# Antibody Fv mutations at the interface with a bacterial WYL domain-containing protein

Target, a bacterial WYL domain-containing protein: MVNTHDLIAQAIREKKQITAYYQDYFREMCPHALGTKKGKPQALFYQFGGESSKGQVFPGSDTNWRCIPIEGLVGVTIREGEWYTANNHSRAQTCIDYIEVEVSI

Starting Fv, numbered sequentially along each chain: VH: EVKLVESGGGLVKPGGSLKLSCAASGFTISHYETSWVRQTPEKRLEWVVSIDPLGYTVYLDSVKGRFTVSRDNARNILYLQMTSLRSEDTAMYFCARIPDFDVDTGYPIDVWGAGTSVTVSS VL: DVLMTQTPLSLPVSLGDQASISCRSSQTLQGNKGYNSLDWFLQKPGQSPKLLIYKASYRYSGVPDRFSGSGSGTDFTLKISRVEAEDLGVYYCFQSFTLTDTFGGGTKLEIK

Modelled complex:
């Protein structure tokens, strides 16, 4: 059985989408980086669909980036789909201290 | 408007107990990592404890076993239960917020309260 | 725990002077992509601390460009190119790289 960490790592390498629940919101996301923050597993996602605490999420919203402790994800599924991203991934992101896997580009 | 308001400070004897409250408004407290930070009379800042959205806690070693952080999510309040208080615990206690995972994650602490004063008189 | 050492403890200046504050950590604060979990706060008299610089060198929103941060690993510097009256107060460095967080001892910026 592939655990959440390995599913996210696979999705990063293959540029696949992740769907999951976090804080009871269903989320459609493109994972961009996986690693640790303060020794805890954490991932950087671009959320392009589903919902957040601020309502429905669309590509190109003001707040699409999510820094999620992966232990809080429930019902993680990997799927084929369009890869969504934005330029601000490359600026002073501080979500992950030690990156294990990161999307190319 | 995002705001943190601490209360519950006061004068207490060594070995005593006190429960601090931090009322949050303009955001949902359980969605953020939050911390208690104290400032001693010598103006030294000390991080005391953090609680993350999943409920994981990390304590400063000198308060571990004596202080307990908790939340009342229905009332949007962060607490610090302090017991076995020592003169070294005398400080202004601040409630602090780390940025939401649904926003830019570049910042360590983005909101501070005004603080509540605790004096442990020996 | 990570020891954070700030120097000087007190920095008297005249308005318009340059100011420089050092912060050193007992271990590296640098992750594997070169970012450093070292931040700078200013506490003005009677106020709570406010964020100035995050990740060693990035200015927080609304912070004037006369503030600059630099350094990496264990050795960090905050510079103010032209001190103004509103810059007076106590400056703290802060690390959030390890499980427990640590502040530096503070540097009081004051008028000569």
């Amino acid at each position: 059985m592939v655990n959440t960490h390995d599913l996210i790592a696979q999705a990063i390498r293959e540029k696949k989408q992740i769907t999951a629940y976090y804080q009871d919101y269903f989320r459609e996301m493109c994972p961009h980086a996986l690693g640790t923050k303060k020794g805890k597993p954490q991932a950087l996602f671009y959320q392009f669909g589903g919902e957040s605490s601020k309502g429905q999420v669309f590509p190109g919203s003001d707040t699409n980036w999510r820094c999620i402790p992966i232990e809080g994800l429930v019902g993680v599924t990997i799927r084929e789909g369009e890869w969504y991203t934005a330029n601000n991934h490359s600026r002073a992101q501080t979500c992950i201290d030690y990156i294990e896997v990161e999307v190319s580009i | 408007e995002v705001k943190l308001v601490e209360s519950g400070g006061g004068l207490v004897k060594p070995g005593g107990s006190l429960k601090l409250s931090c009322a949050a408004s303009g955001f949902t407290i359980s969605h953020y990592e939050t911390s208690w930070v104290r400032q001693t009379p010598e103006k030294r800042l000390e991080w005391v404890v953090s609680i993350d959205p999943l409920g994981y806690t990390v304590y400063l070693d000198s308060v571990k076993g004596r202080f307990t952080v908790s939340r009342d999510n229905a009332r949007n309040i962060l607490y610090l239960q302090m017991t076995s208080l020592r003169s070294e615990d005398t400080a202004m206690y601040f409630c602090a917020r780390i940025p939401d995972f649904d926003v830019d994650t570049g910042y360590p602490i983005d909101v501070w309260g005004a603080g509540t004063s605790v004096t442990v008189s020996s | 725990d990570v020891l954070m050492t700030q120097t000087p403890l007190s920095l008297p200046v005249s308005l318009g002077d340059q100011a420089s504050i050092s912060c050193r950590s007992s271990q590296t604060l640098q992750g594997n992509k070169g970012y450093n979990s070292l931040d700078w706060f200013l506490q003005k008299p009677g106020q709570s601390p406010k964020l100035l610089i995050y990740k060693a060198s990035y200015r927080y929103s609304g912070v004037p460009d006369r503030f600059s941060g630099s350094g990496s690993g264990t050795d960090f510097t905050l510079k103010i190119s032209r001190v103004e009256a509103e810059d007076l107060g106590v400056y703290y460095c802060f690390q959030s790289f390890t499980l427990t967080d640590t502040f530096g001892g503070g540097t009081k910026l004051e008028i000569k």

All structures and binding effects described here were predicted by computation, not measured.

## 1. Heavy-chain Y56→W

Heavy-chain Y56, in CDR-H2, hydrogen-bonded to target E71. With tryptophan there, predicted affinity stayed about level with the template, meaning the best design so far, here the starting Fv. The indole lay against target K40 instead, and heavy-chain T105 lost its backbone hydrogen bond to target T94. The new packing may have offset the lost bonds.

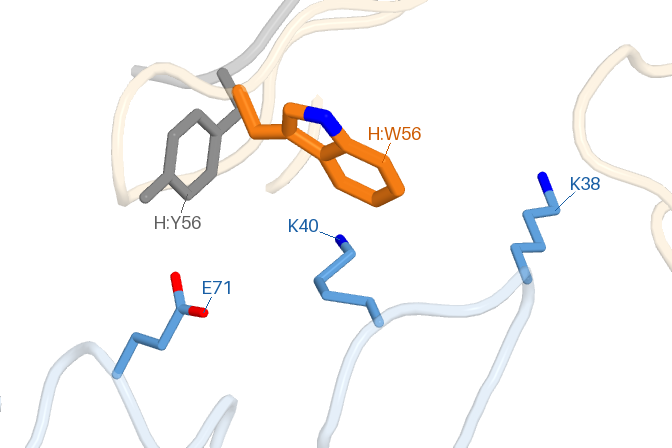
Heavy-chain Y56→W near target K38, K40 and E71, with the old side chain gray, the new one orange and target residues blue. Throughout, dashed lines are the polar contacts of just the one model drawn; the description keeps to bonds found in a majority of the models.

## 2. Heavy-chain T105→I

In CDR-H3, T105 used its backbone to hydrogen-bond to target T94. Isoleucine was predicted to leave the stability of the complex essentially unchanged. It gave up that bond and packed against target Q93, apparently an even exchange.

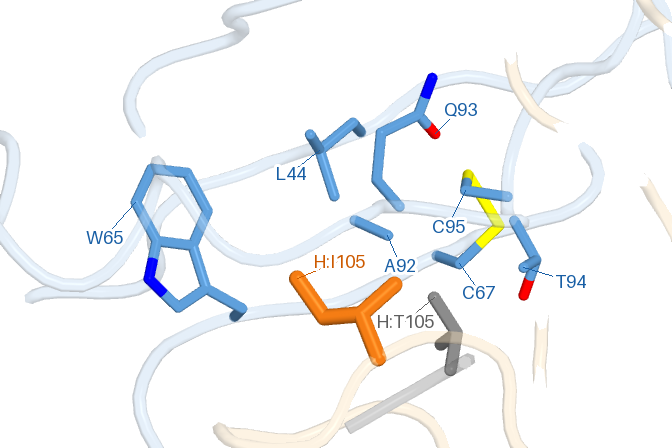
Heavy-chain T105→I with target A92, Q93 and T94.

## 3. Light-chain G31→E

G31, in CDR-L1, only grazed target D97 and Y98. Predicted affinity fell with glutamate. It formed a salt bridge with target K37 but also put negative charge beside target D97, and light-chain N32 lost its hydrogen bond to the backbone of target I99. Repulsion and a disturbed loop probably outweighed the new ion pair.

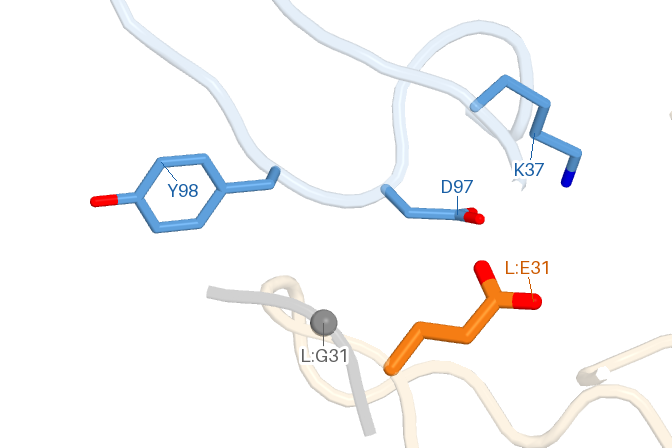
Light-chain G31→E with target K37, D97 and Y98.

## 4. Heavy-chain F101→H

The CDR-H3 residue F101 rested against target Y22, Q23, R27 and R66. Histidine made little difference to predicted affinity. A backbone-to-backbone hydrogen bond with target C67 replaced the packing, suggesting that the phenyl ring was dispensable.

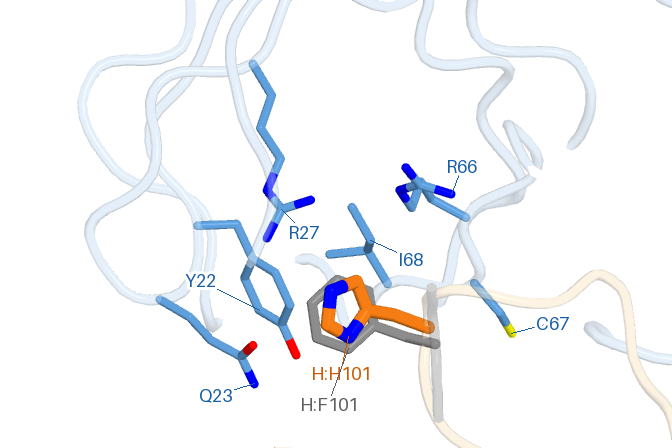
Heavy-chain F101→H among target Y22, Q23, R27, R66 and C67.

## 5. Heavy-chain H31→R

H31, in CDR-H1, packed against target Q23. The arginine candidate matched the template in predicted affinity. It kept that contact, while heavy-chain D100 and D102 gained hydrogen bonds to target S53 and heavy-chain T105 lost its bond to target T94. The added positive charge found no salt-bridge partner.

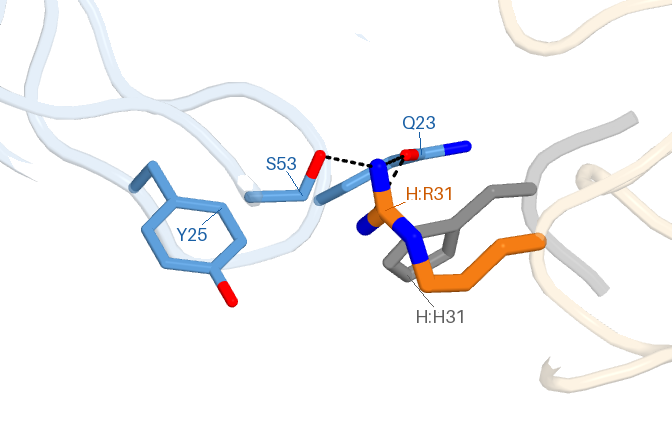
Heavy-chain H31→R with target Q23, Y25 and S53.

## 6. Light-chain K33→N

K33, in CDR-L1, lay against target I99 and formed a salt bridge with target E102. The mutation was predicted to stabilize the complex, and this candidate became the template.

N33 hydrogen-bonded to the backbone of target I96. Nearby, light-chain Y35 gained a hydrogen bond to the backbone of target A92 and packed against target T94. A short amide probably suited this exposed backbone better than a long, flexible lysine, whose salt bridge may have been worth little in solvent.

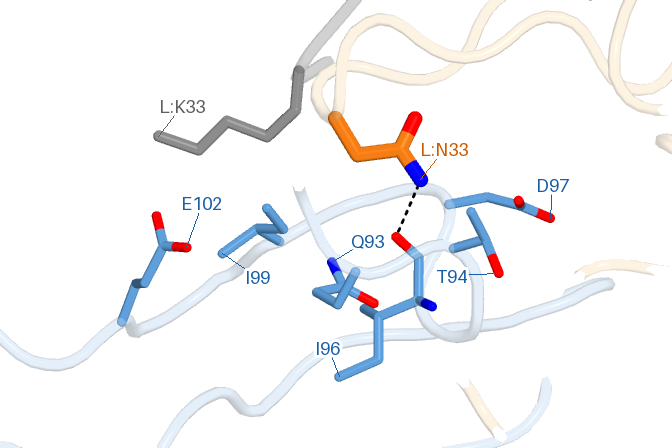
Light-chain K33→N with target I96, I99 and E102.

## 7. Light-chain Y35→F

Besides its bond to the backbone of target A92, Y35 in CDR-L1 touched target A92, Q93 and T94. Removing its hydroxyl left predicted affinity much the same. Phenylalanine lost the A92 contacts but retained the other two, so the hydrogen bond appeared to contribute little.

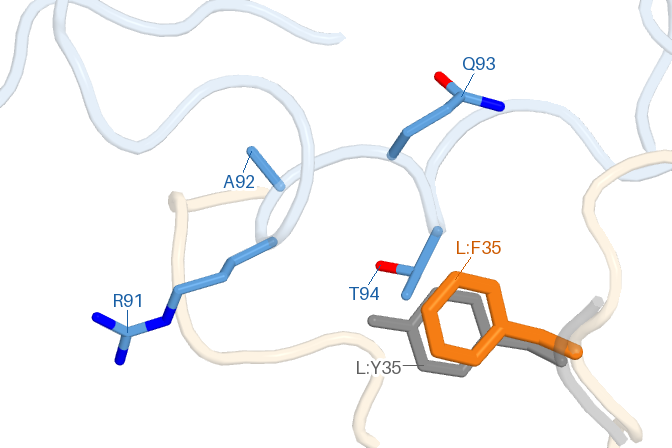
Light-chain Y35→F with target A92, Q93 and T94.

## 8. Heavy-chain L54→F + heavy-chain F101→M + light-chain G31→N

L54, in CDR-H2, packed against target P69, E71 and G72. In this template, F101 only brushed target W65, and G31 was marginally in contact with target D97. Predicted affinity fell sharply.

F54 added target Y22 to its contacts, M101 met target Y22, R66 and I68, and N31 bonded to the backbone of target Q93. However, the pose shifted, and light-chain N32 lost its contact with target Y98 and its bond to target I99. That loss echoed the earlier G31 mutation, although no single change could be blamed.

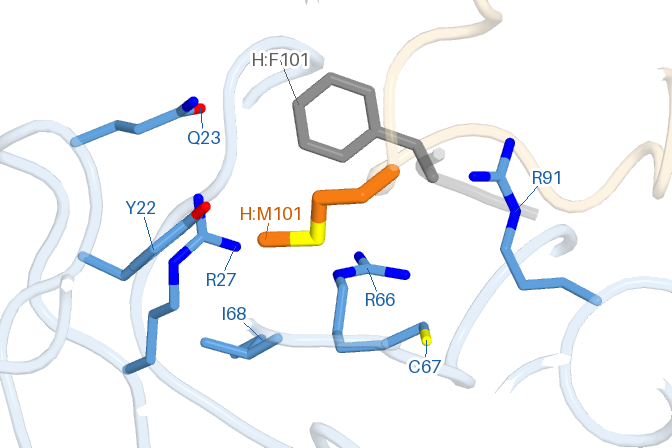
Heavy-chain F101→M with target Y22, R66 and I68.

## 9. Light-chain G31→H

Here G31, with its faint contact to target D97, was changed alone. Histidine was predicted to destabilize the complex severely. It packed against and hydrogen-bonded to D97, but light-chain N32, N33 and Y35 lost bonds to the target backbone at D97, I96 and A92, respectively. A side chain here seemed to pry the loop from its backbone partners.

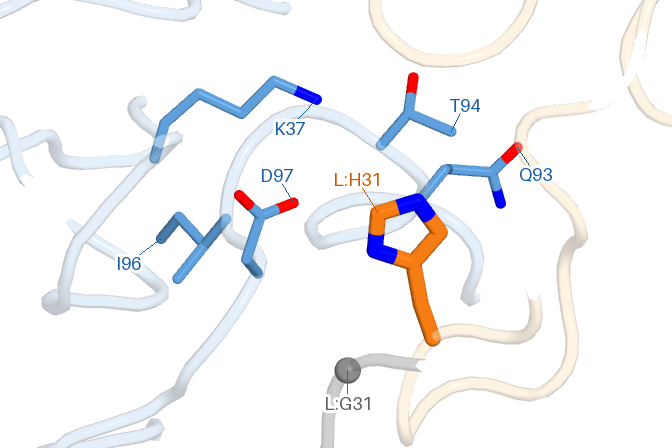
Light-chain G31→H with target I96 and D97.

## 10. Light-chain N33→Q

N33 held the hydrogen bond to the backbone of target I96. Lengthening it by one methylene lowered predicted affinity. Glutamine packed against target I99, as lysine had, and missed the bond, while light-chain Y35 lost its bond to target A92. Heavy-chain D102 gained a salt bridge to target R27 without making up the deficit. The reach of the amide therefore seemed to matter.

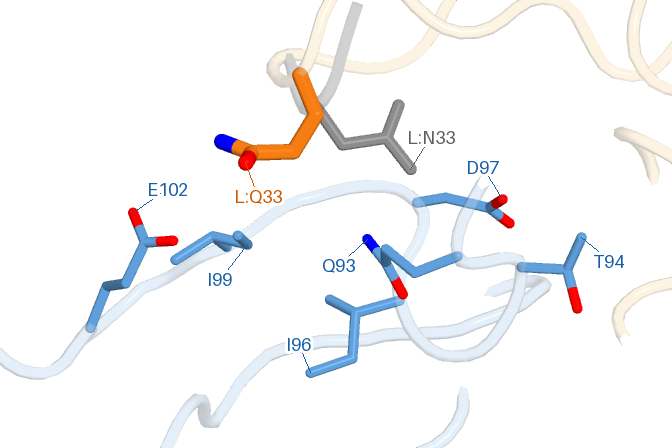
Light-chain N33→Q with target I96, D97 and I99.

## 11. Heavy-chain G106→R

G106, in CDR-H3, was scarcely in contact with target T94. Arginine was predicted neither to stabilize nor to destabilize the complex appreciably. It found no lasting partner on the target. The pose moved, and light-chain Y35 switched its hydrogen bond from the backbone of target A92 to that of S90.

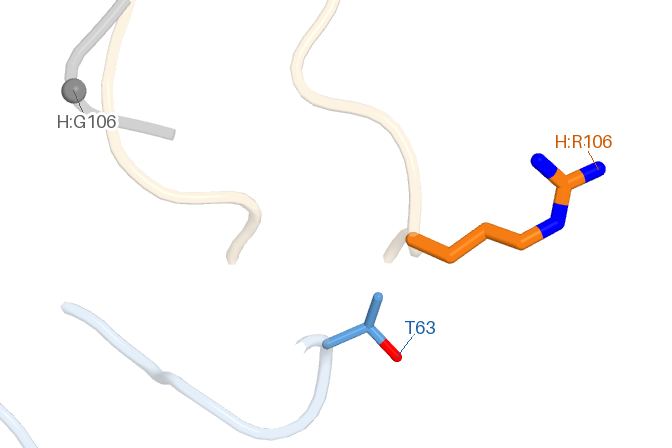
Heavy-chain G106→R near target T63, with the old binder laid onto the new pose.

## 12. Light-chain G31→K

Lysine replaced the glycine that skimmed target D97. Predicted affinity dropped steeply, and no reliable binding pose emerged, so contacts could not be interpreted. Since acidic, aromatic and basic replacements had all fared worse, the position probably needed glycine's small size or backbone freedom more than a particular charge.

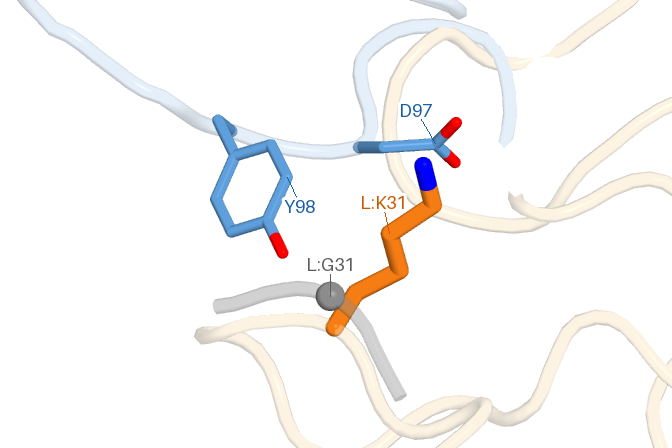
Light-chain G31→K beside target D97 and Y98, with the variant laid onto the earlier design's pose.

## 13. Light-chain S37→V

S37, in CDR-L1, sat at the fringe of target D97. Predicted affinity held roughly steady with valine, which remained just as peripheral. The pose shifted and light-chain Y35 lost its contacts with target A92 and T94, at no evident cost.

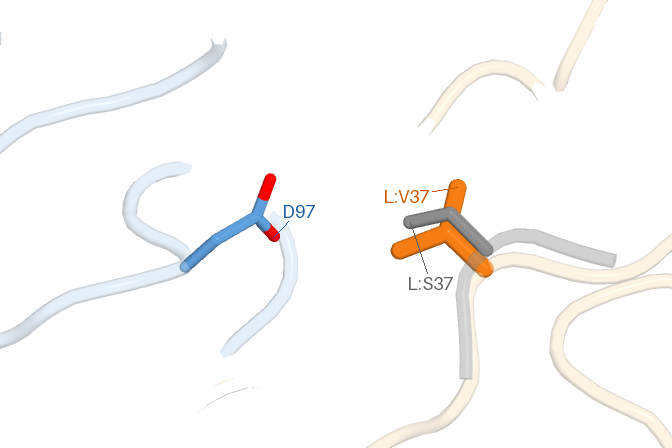
Light-chain S37→V near target D97.

## 14. Light-chain N32→W

N32, in CDR-L1, paired backbone to backbone with target D97, hydrogen-bonded to the backbone of target I99, and packed against target Y98 and I99. Tryptophan was predicted to destabilize the complex.

In a shifted pose, it touched target A33, I96, I99 and E102 and bonded to the I96 backbone. Both original hydrogen bonds disappeared, as did the one from light-chain N33 to target I96. Broader packing apparently could not replace this polar network.

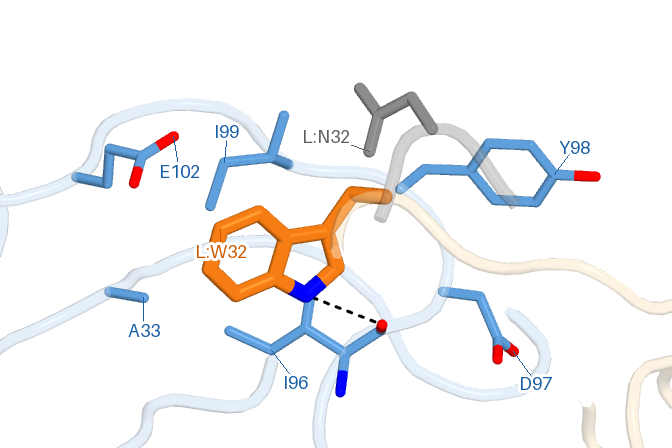
Light-chain N32→W with target A33, I96, D97, I99 and E102.

## 15. Heavy-chain F101→A

In the template, F101 still made only a glancing contact with target W65. Predicted affinity rose on truncation to alanine, and the mutation was carried forward.

A101 lightly touched target Y22 and W65 through I68. As the pose shifted, heavy-chain D102 gained a salt bridge to target R27, packing against target S52 and a bond to the backbone of target S53. Removing an underused ring may have let CDR-H3 settle better. Similar D102 contacts had appeared in poorer candidates, so they were not sufficient alone.

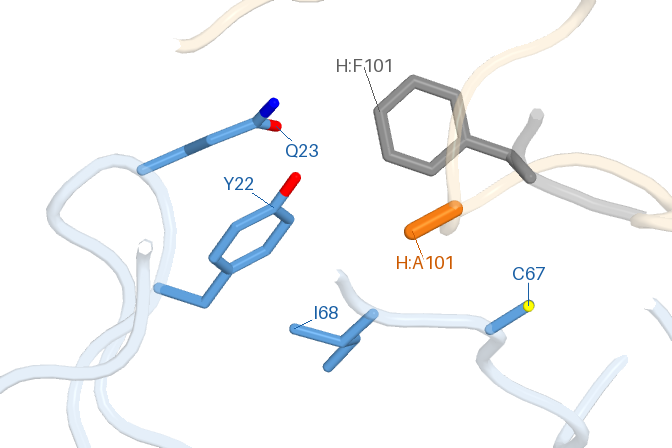
Heavy-chain F101→A with target Y22, Q23, C67 and I68.

## 16. Heavy-chain V103→I + light-chain N32→T + light-chain S37→N

V103, in CDR-H3, grazed target K54, and S37 grazed target K37 and D97. N32 made its bonds to the backbone of target D97 and I99. Together, the mutations reduced predicted affinity.

T32 preserved both bonds but no longer packed against I99, while I103 and N37 stayed peripheral. Heavy-chain L54 lost contact with target P69, and heavy-chain T105 with target R66 and C67. The reduced packing may explain the fall, but the three effects were not separable.

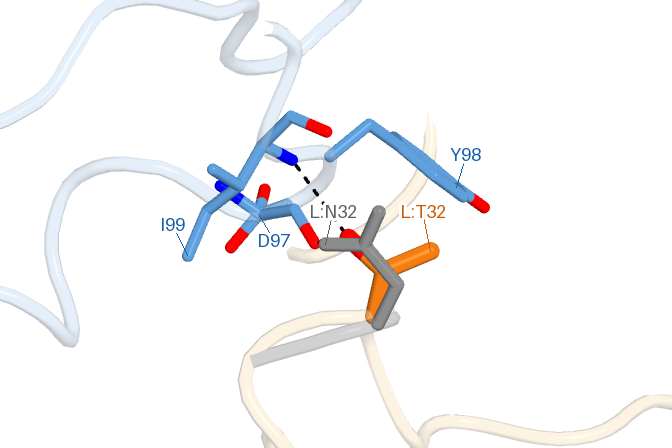
Light-chain N32→T with target D97, Y98 and I99.

## 17. Heavy-chain P53→V + V103→S + T105→S

P53, in CDR-H2, lightly touched target Y22 and Q23, V103 lay at the edge of target K54, and T105 packed against target R66 and C67. The combination was predicted to stabilize the complex and became the new template.

All three new residues made only slight contacts, but their neighbors gained: heavy-chain D102 formed a backbone hydrogen bond to target K54, and heavy-chain D104 packed against target T63. Heavy-chain L54 lost target P69 and G72. The small serines may have helped CDR-H3 fit this polar surface, though no mutation could be credited individually.

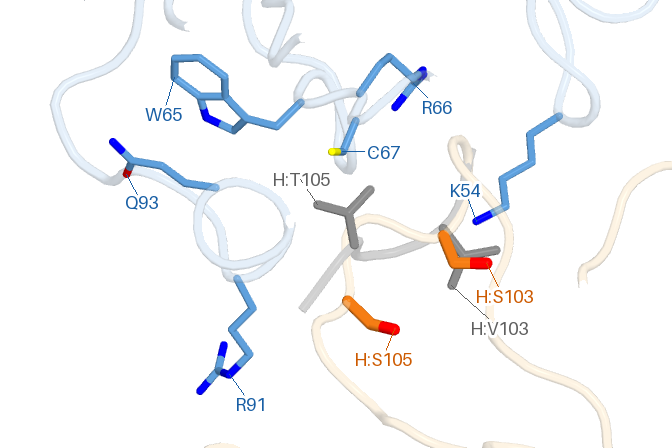
Heavy-chain T105→S + V103→S with target K54, R66, C67 and R91.

## 18. Heavy-chain H31→P + light-chain S37→L + light-chain Y54→N

H31 packed against target Q23 and bonded to it through the backbone. S37 bordered target K37 and D97, and the framework residue Y54 had no persistent target contact. Predicted affinity fell, and the template was retained.

P31 kept the bond but lost the packing, L37 reached target T94 while light-chain Y35 lost it, and N54 remained out of contact. These mixed changes did not clearly explain the decline.

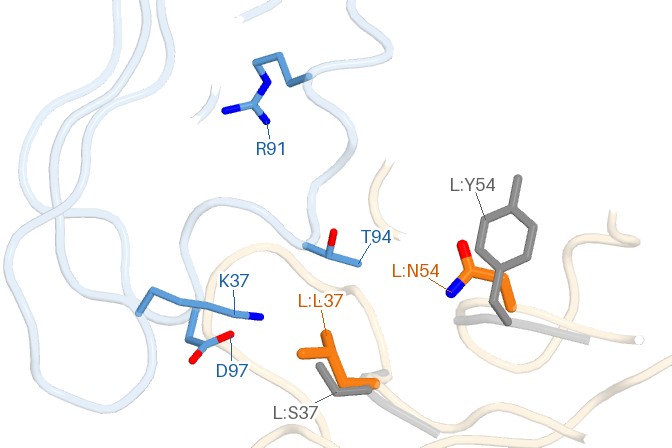
Light-chain S37→L + Y54→N with target K37, R91, T94 and D97.

## Final design and target preferences

Candidate 17 was the best overall, with a confidently modelled interface and far higher predicted affinity than the starting Fv. It carried heavy-chain P53→V + F101→A + V103→S + T105→S and light-chain K33→N.

Final sequence: VH: EVKLVESGGGLVKPGGSLKLSCAASGFTISHYETSWVRQTPEKRLEWVVSIDVLGYTVYLDSVKGRFTVSRDNARNILYLQMTSLRSEDTAMYFCARIPDADSDSGYPIDVWGAGTSVTVSS VL: DVLMTQTPLSLPVSLGDQASISCRSSQTLQGNNGYNSLDWFLQKPGQSPKLLIYKASYRYSGVPDRFSGSGSGTDFTLKISRVEAEDLGVYYCFQSFTLTDTFGGGTKLEIK

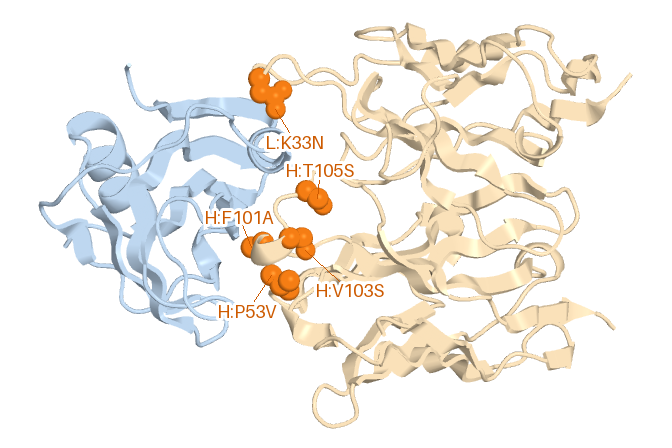
The final complex, with the target pale blue, the binder pale orange and side chains that differ from the start as orange spheres.

The predictions favored a CDR-L1 that hydrogen-bonded to the target backbone from I96 to I99, with glycine at light-chain position 31 and short amides at 32 and 33. Aromatic rings supplied the adjacent packing: light-chain Y35, where phenylalanine served equally, against target T94, and light-chain F97 against target D97 and Y98.

In CDR-H3, they favored an acidic heavy-chain D102, which paired with target R27 and R66 and contacted target S52 through K54. Alanine suited heavy-chain position 101, and serines at 103 and 105 were favored as part of a combined change. Heavy-chain D52 and light-chain D101 added salt bridges to target K40 and K38, respectively, though neither was varied.

The changes to avoid were a side chain at light-chain 31, a bulky ring at 32 and a longer residue at 33. New contacts at these positions did not compensate, in the predictions, for lost hydrogen bonds to the target backbone.